User: Which surface does this nanobody cover on its target, the molybdopterin synthase sulfur carrier subunit from Burkholderiales?

Target: MQVNLRFFASLREALGAQRQLELPEGATVAQARQTLIDLGDPYASVLAADRAVRAALNQQVCEGGAILSHGDELAFFPPVTGG

Starting nanobody: EVQLVESGGGVVQPGGSLRLSCAASGFTFSSYMMSWVRQAPGKGPEWVSSILDDPDFTLYADSVKGRFTISRDNSKNTLYLQMNSLRPEDTALYYCAKESDEIGSPGYYSSQGTLVTVSS

Modelled complex:
């Protein structure tokens, strides 16, 4: 299945604005992130598992366990902390 | 120097509406993700909403989804939060926040904030 990736803010600067990613049917957001990491740099360093990165699936904030469907928009962006 | 100045807070009855504004300066506003964060008395900060550098891409905490609308006017360097159907649990000091220039680091936010009190 194909997922439409979007990278925003400082992630956009490092990774580009968007790309498509081919994933197995039933893949999760966490698996999508790991697939990007497995492509190597710049993805591996920017999206490394120890980095605080937020995700949104079809413009709704989601956790790594969320299931993806063909044609989904999956956005990655930096976290916002209130101090 | 980055400056964020919030306004529009006040006292309102449950079910009421308020519109918060955040005037931004000292950075290229249109290039940054902007957020609203709130802090209720005696509680830690709670993320409310974000608007990305694409203004059509907006995100909401479950607790405010359907009631609050974030927007930005890049020509005026201003961030907005329209709050409808306000509840007593929305009572808090509201801050706007700029994303960090470093991935994974805390962002910059105003030290003042604007107080919203929802009381029956």

Model: It covers a sheet face bearing target Phe8 and Phe77, the neighbouring helix around Ser10 and Arg12, and the C-terminal tail. Every structure and binding outcome here is computed, not measured. Numbering is sequential along each chain, with no antibody scheme. Each mutant is made from the parent, the best nanobody so far.

User: How does Leu52Val/Leu59Trp alter recognition of the target?

Model: Predicted recognition worsens. In the parent, Leu52 rests on target Phe8, and Leu59 on target Gln59, Val61 and Phe77. The mutant has no reliable pose. Valine may fall short or tryptophan may crowd its site, but their effects cannot be separated.

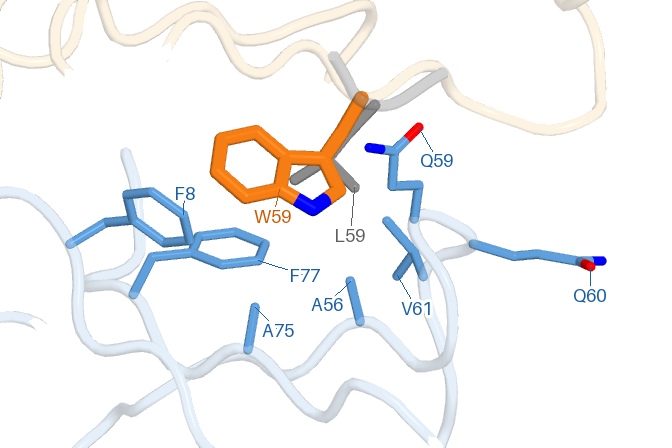
Leu59Trp near target Gln59, Val61 and Phe77, with the old side chain gray, the new one orange and target residues blue. Throughout, dashed lines are the polar contacts of just the one model drawn; only those that persist from model to model count as bonds in the text.

User: Does Phe57Leu/Glu99Ser bind less or more avidly than the parent?

Model: Less avidly, by prediction, and its placement is uncertain. Binder Phe57 lies against target Phe8, Gln59, Glu73 and Ala75, while binder Glu99 hydrogen-bonds to target Ser10. Smaller side chains probably struggle to reach those partners.

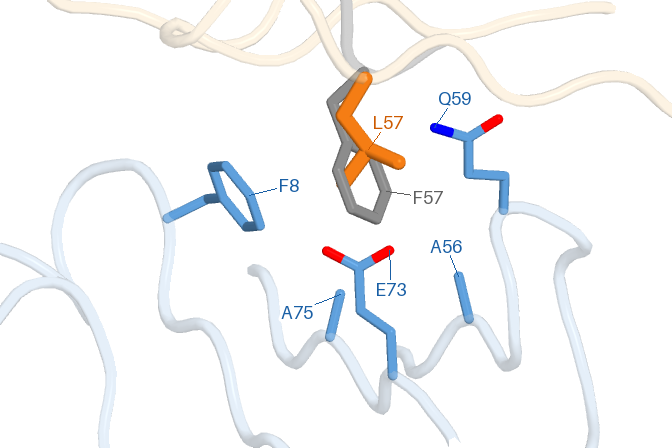
Phe57Leu beside target Phe8, Gln59, Glu73 and Ala75.

User: Would you expect Leu59Phe/Glu99Phe to destabilise the complex?

Model: Yes, it is likely destabilised. No dependable pose emerges, but a phenyl ring cannot reproduce the hydrogen bonding of binder Glu99 to target Ser10, and may fit poorly where binder Leu59 meets target Val61.

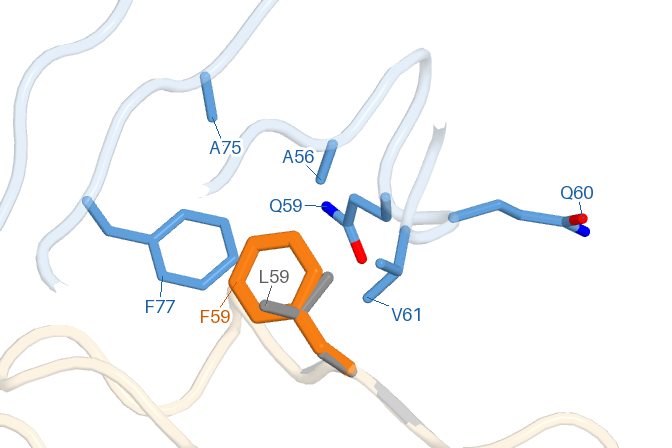
Leu59Phe overlaid on the parent's pose, near target Val61 and Phe77.

User: Does Ile103Leu/Tyr109His give the target a stronger partner?

Model: No, a roughly equivalent one is predicted, so the parent stays. Binder Leu103 keeps isoleucine's packing against target Ser10, Leu11 and Val46, while binder residue 109 shifts from target Gly83 to Gly82. Contacts lost elsewhere, with target Val80 and Glu73, bring no clear net cost.

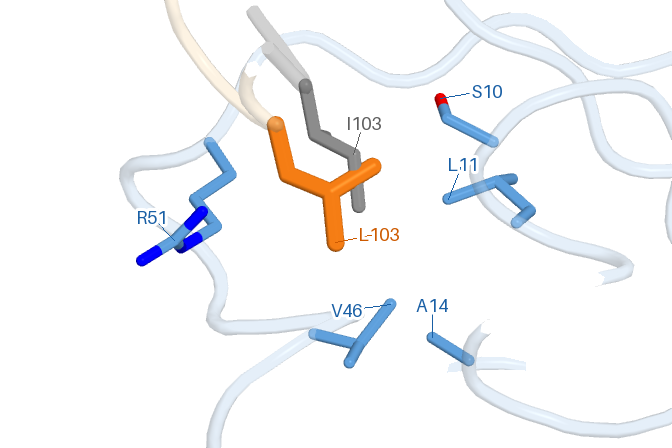
Ile103Leu among target Ser10, Leu11, Val46 and Arg51.

User: Predict the direction in which Leu52Tyr/Thr58Gln shifts affinity.

Model: Downward; affinity likely drops. The parent's Thr58 only grazes target Gln59, whereas its Leu52 sits against target Phe8. Tyrosine's bulk and hydroxyl may suit that nonpolar spot poorly, though there is no trustworthy pose to confirm it.

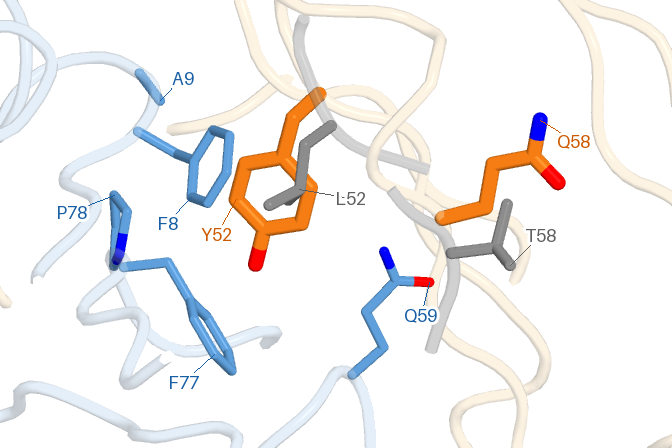
Leu52Tyr/Thr58Gln near target Phe8, Gln59 and Phe77.

User: Does Phe57Thr/Pro106Asp favour or disfavour binding?

Model: It is predicted to disfavour binding, leaving the pose unresolved. Threonine removes the ring that covers target Phe8 and Ala75, plausibly weakening packing. Aspartate also adds charge and loop freedom where proline brushes target Thr81.

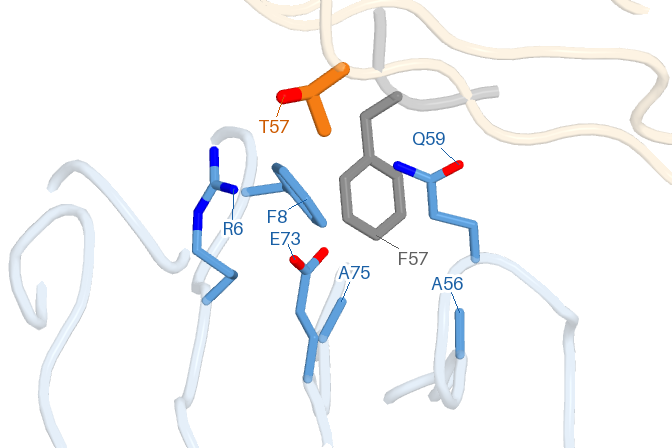
Phe57Thr beside target Phe8, Gln59 and Ala75.

User: What does Ser35Met/Ile103Tyr do to recognition?

Model: Recognition is expected to worsen. Binder Ser35 meets target Val80, and binder Ile103 nestles against target Ser10, Leu11 and Val46. Both replacements are larger, so crowding is plausible, but the mutant cannot be placed reliably.

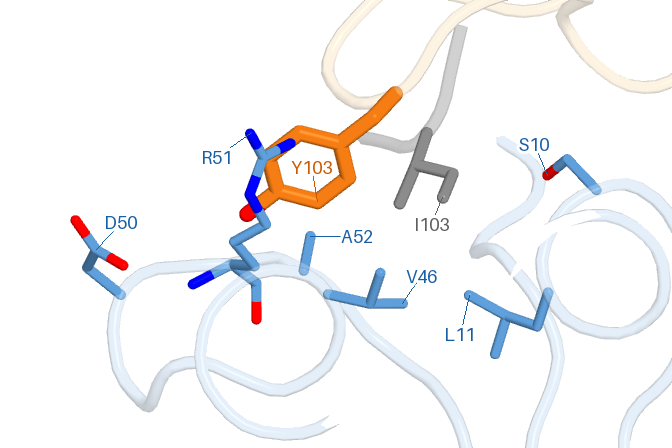
Ile103Tyr superimposed on the parent's pose, near target Leu11, Val46 and Arg51.

User: Is Ser35Asn/Asp53Trp a less or more avid binder?

Model: Less avid, as modelled, with no settled pose. Binder Asp53 forms a salt bridge with target Arg12 and a hydrogen bond to the backbone of target Ala9. Tryptophan lacks the carboxylate for that role, although Ser35Asn may contribute too.

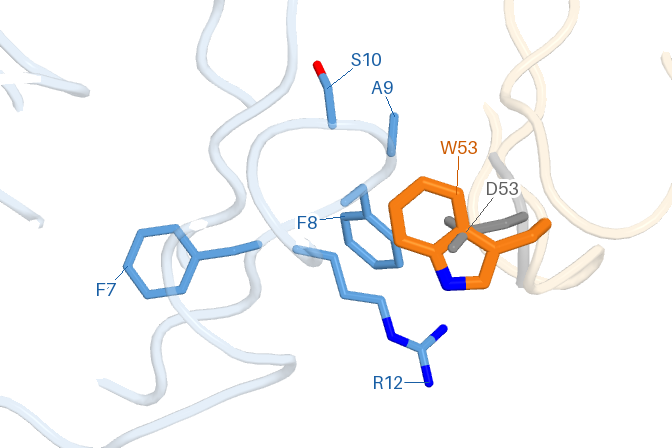
Asp53Trp laid onto the parent's pose, beside target Ala9 and Arg12.

User: Should Ser31Asp/Leu52Phe destabilise the complex?

Model: No, stability likely stays about the same, and the parent is retained. Binder Phe52 reaches target Phe77 as well as Phe8, and binder Asp31 just reaches target Arg12. Binder Asp53, however, loses its hydrogen bond to target Ala9, perhaps cancelling those gains.

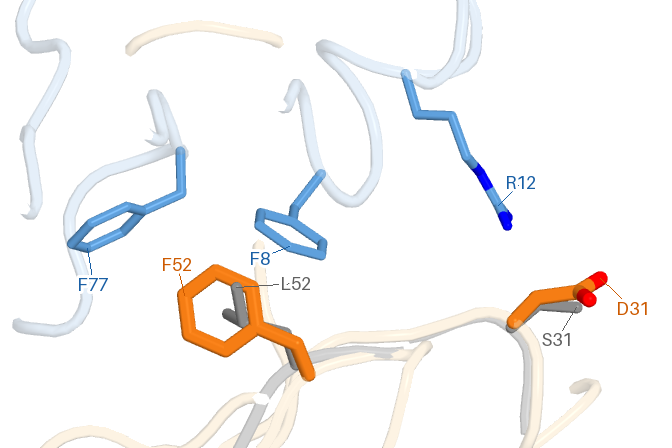
Ser31Asp/Leu52Phe with target Phe8, Arg12 and Phe77.

User: Is Leu52Trp/Pro106Thr a stronger partner than the parent?

Model: No, it is predicted to be weaker, and its contacts are uncertain. Tryptophan may be too large for leucine's place against target Phe8, or losing proline may loosen the binder loop near target Thr81.

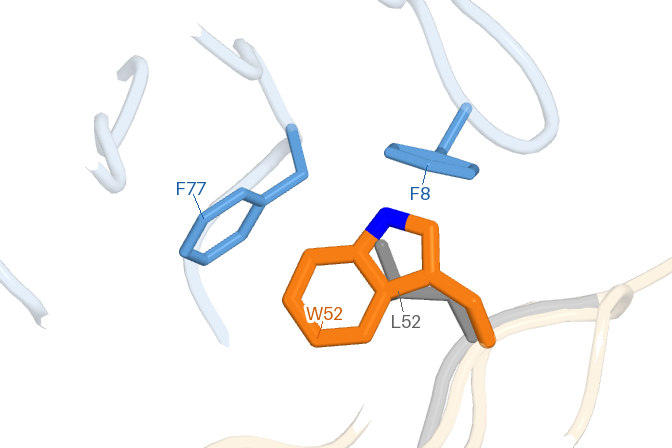
Leu52Trp beside target Phe8 and Phe77.

User: Which way does Leu52Met/Gly107Ser move affinity?

Model: Upward; affinity likely rises, and this mutant becomes the parent. Binder Met52 keeps target Phe8 and adds Phe77, perhaps because its flexible, sulfur-containing chain adapts to both rings. Binder Ser107 skims target Pro79, Val80 and Thr81, where glycine grazes only Thr81. Either mutation could be responsible, and the gain comes despite binder Met33 leaving target Val80 and binder Phe57 leaving target Glu73.

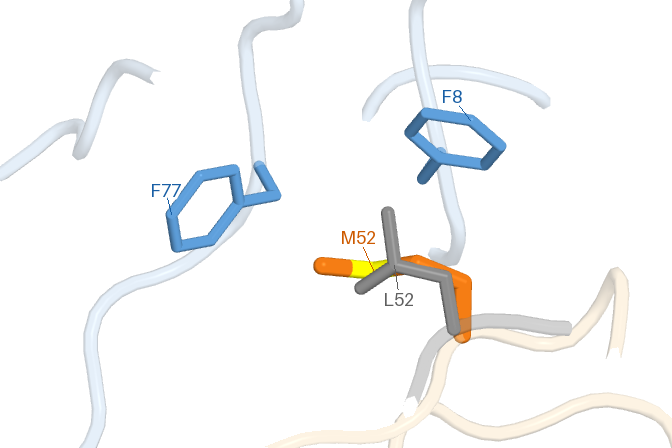
Leu52Met beside target Phe8 and Phe77.

User: Comment on whether Leu59His/Ile103Thr favours binding.

Model: It strongly disfavours predicted binding, and no credible pose is found. The parent's Leu59 contacts target Ala56, Gln59, Val61 and Phe77, and its Ile103 contacts target Leu11 and Val46. More polar replacements probably match these largely hydrophobic patches badly.

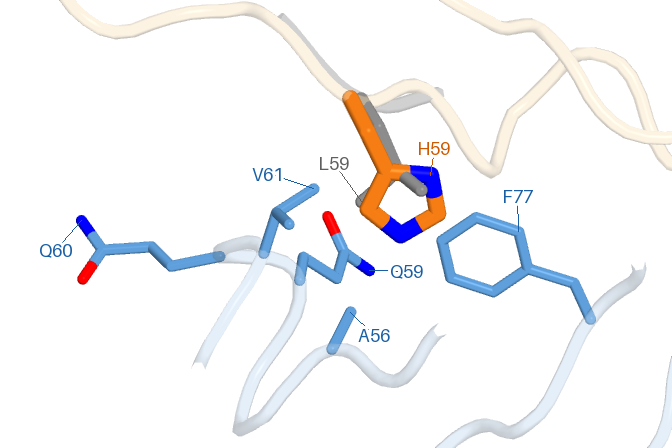
Leu59His among target Ala56, Gln59, Val61 and Phe77.

User: How does Ser31Thr/Phe57Tyr change recognition?

Model: Computed recognition improves, and both mutations are carried forward. Binder Tyr57 covers target Phe8, Gln59 and Ala75 just as phenylalanine does, and binder Thr31, like serine, hardly meets target Ala9. These contacts do not explain the gain.

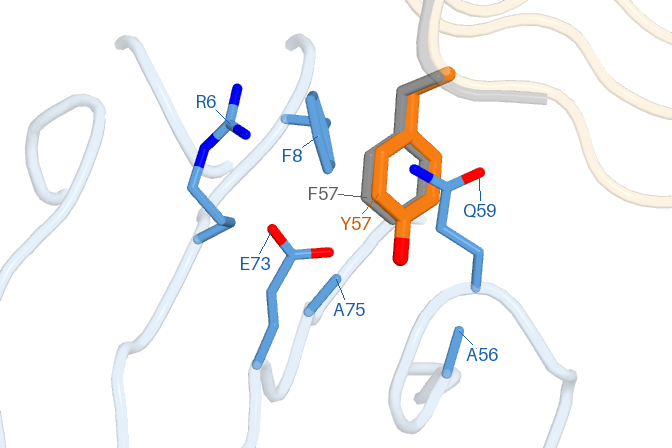
Phe57Tyr near target Phe8, Gln59 and Ala75.

User: Does Tyr57Val/Ile103Leu hold the target less or more avidly?

Model: Far less avidly, by prediction. Binder Val57 retains target Phe8 but gives up Gln59 and Ala75. Binder Leu103 loses target Ser10, while its backbone gains a hydrogen bond to target Arg51. Since Ile103Leu is tolerated in an earlier pairing, the missing ring is the likelier cause.

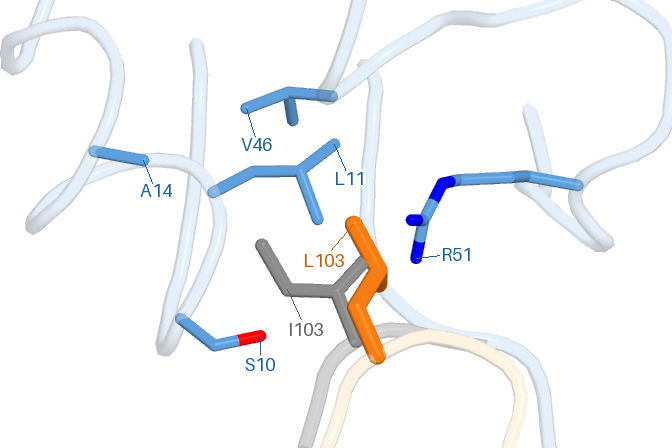
Ile103Leu near target Ser10, Leu11, Val46 and Arg51.

User: Would Asp53Met/Leu59Asn make the complex less stable?

Model: Yes, a large destabilisation is predicted, with no convincing pose. Methionine cannot replace the salt bridge from binder Asp53 to target Arg12, and asparagine brings a polar amide to the site facing target Val61 and Phe77. Both could hurt.

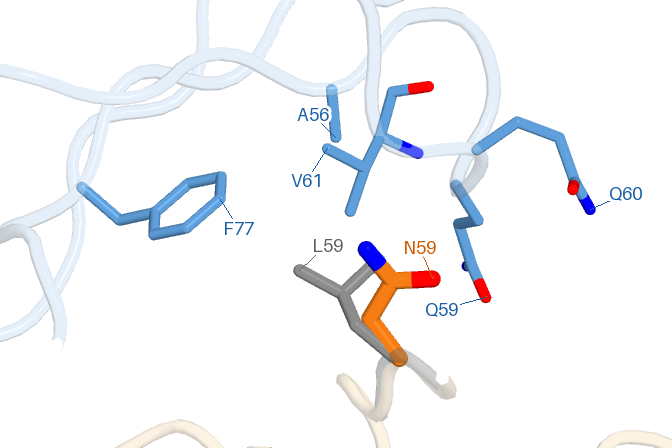
Leu59Asn overlaid on the parent's pose, near target Ala56, Val61 and Phe77.

User: Does the target gain a stronger partner in Glu99Leu/Ser107Arg?

Model: No, a weaker one is expected. Binder Leu99 still touches target Pro78 but loses glutamate's hydrogen bonding to target Ser10. Binder Arg107 makes no lasting contact, whereas the backbone of this parent's Ser107 hydrogen-bonds to target Thr81. New packing by binder Tyr108 on that threonine apparently fails to compensate.

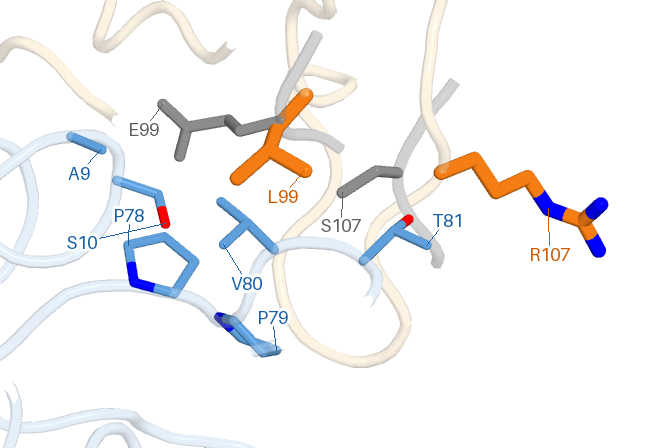
Glu99Leu/Ser107Arg with target Ser10, Pro78 and Thr81.

User: Predict how Met52Phe/Tyr57Phe shifts affinity.

Model: Downward; predicted affinity drops sharply. Binder Phe52 still meets target Phe8 and Phe77, and binder Phe57 keeps tyrosine's partners while adding target Glu73. Binder Asp54 loses its packing against target Phe8, but that hardly explains so large a fall.

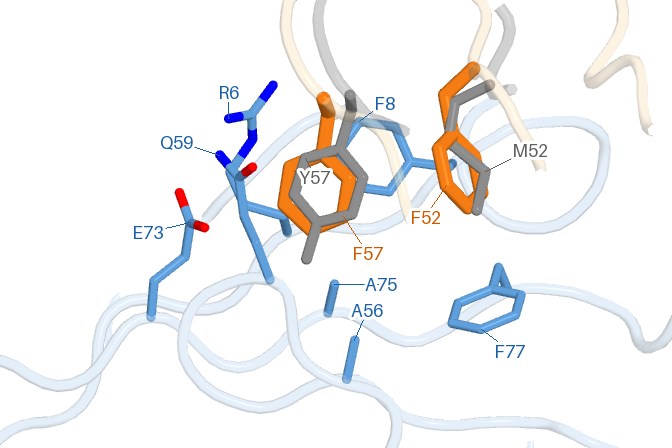
Met52Phe/Tyr57Phe near target Phe8, Gln59, Glu73 and Phe77.

User: Is Asp53Leu/Ser105Ala favourable or unfavourable for binding?

Model: Unfavourable, as modelled. Binder Leu53 merely brushes target Arg12, without aspartate's salt bridge or its hydrogen bond to target Ala9. Neighbouring binder Asp54 also loses target Arg6 and Phe8. Binder residue 105 grazes target Thr81 either way, which suggests the lost carboxylate matters more.

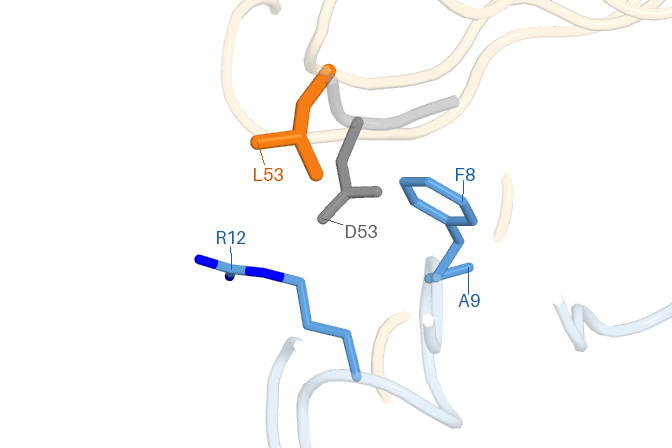
Asp53Leu beside target Phe8, Ala9 and Arg12.

User: How does Tyr32Lys/Pro106Ser affect recognition?

Model: Predicted recognition improves, making this the parent. Binder Lys32 lightly touches target Ala9, where tyrosine has no steady contact, and binder Ser106 gives up proline's faint contact with the target's tail. Packing on target Val46 and some hydrogen bonding to target Thr81 also disappear, so the contacts leave the improvement unexplained.

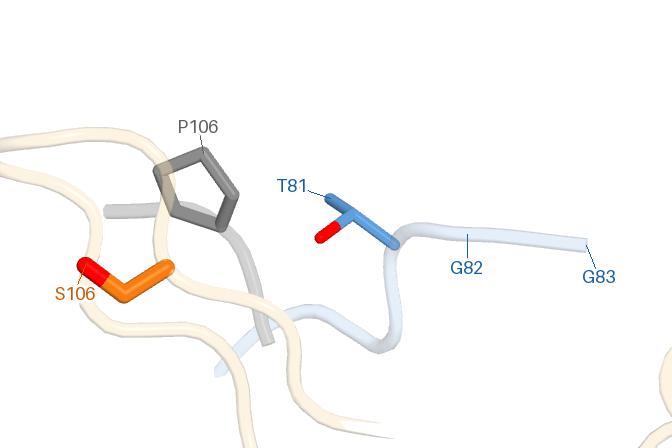
Pro106Ser near target Thr81, Gly82 and Gly83.

User: Which design is best overall?

Model: The one carrying Ser31Thr/Tyr32Lys/Leu52Met/Phe57Tyr/Pro106Ser/Gly107Ser. It is predicted to bind far better than the starting nanobody, with a confidently modelled interface.

Its sequence: EVQLVESGGGVVQPGGSLRLSCAASGFTFSTKMMSWVRQAPGKGPEWVSSIMDDPDYTLYADSVKGRFTISRDNSKNTLYLQMNSLRPEDTALYYCAKESDEIGSSSYYSSQGTLVTVSS

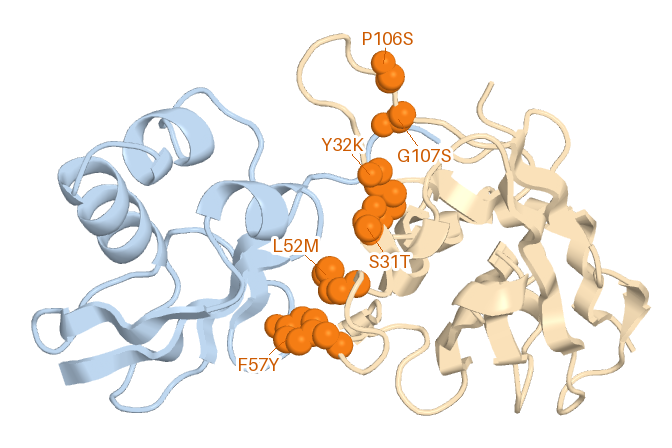
The whole final complex, with the target pale blue, the binder pale orange and side chains that differ from the start as orange spheres.

User: What does this target want from a binder?

Model: The predictions favour a hydrophobic centre bordered by polar anchors, though paired mutations make each position's preference an inference. Over target Phe8 and Phe77, they favour a binder with flexible methionine at 52, an aromatic ring at 57, preferably tyrosine, and leucine at 59. Binder Met33, Ser35 and Trp47 extend that packing to target Pro78, Val80 and Val61, respectively.

Around the centre, they favour binder carboxylates: Asp53 for target Arg12, Asp54 for target Arg6 and Glu99 for target Ser10. Binder Thr31, Lys32, Ser106 and Ser107 accompany gains without a clear structural reason.

On the binder, the predictions argue against removing the acid at 53 or 99, shrinking the ring at 57 to a nonaromatic side chain, placing aromatic or polar residues at 59, or using valine, tyrosine or tryptophan at 52. Even phenylalanine at 52 appears only in mutants that match or trail their parent, so reaching the same target residues as methionine does not guarantee the same predicted affinity.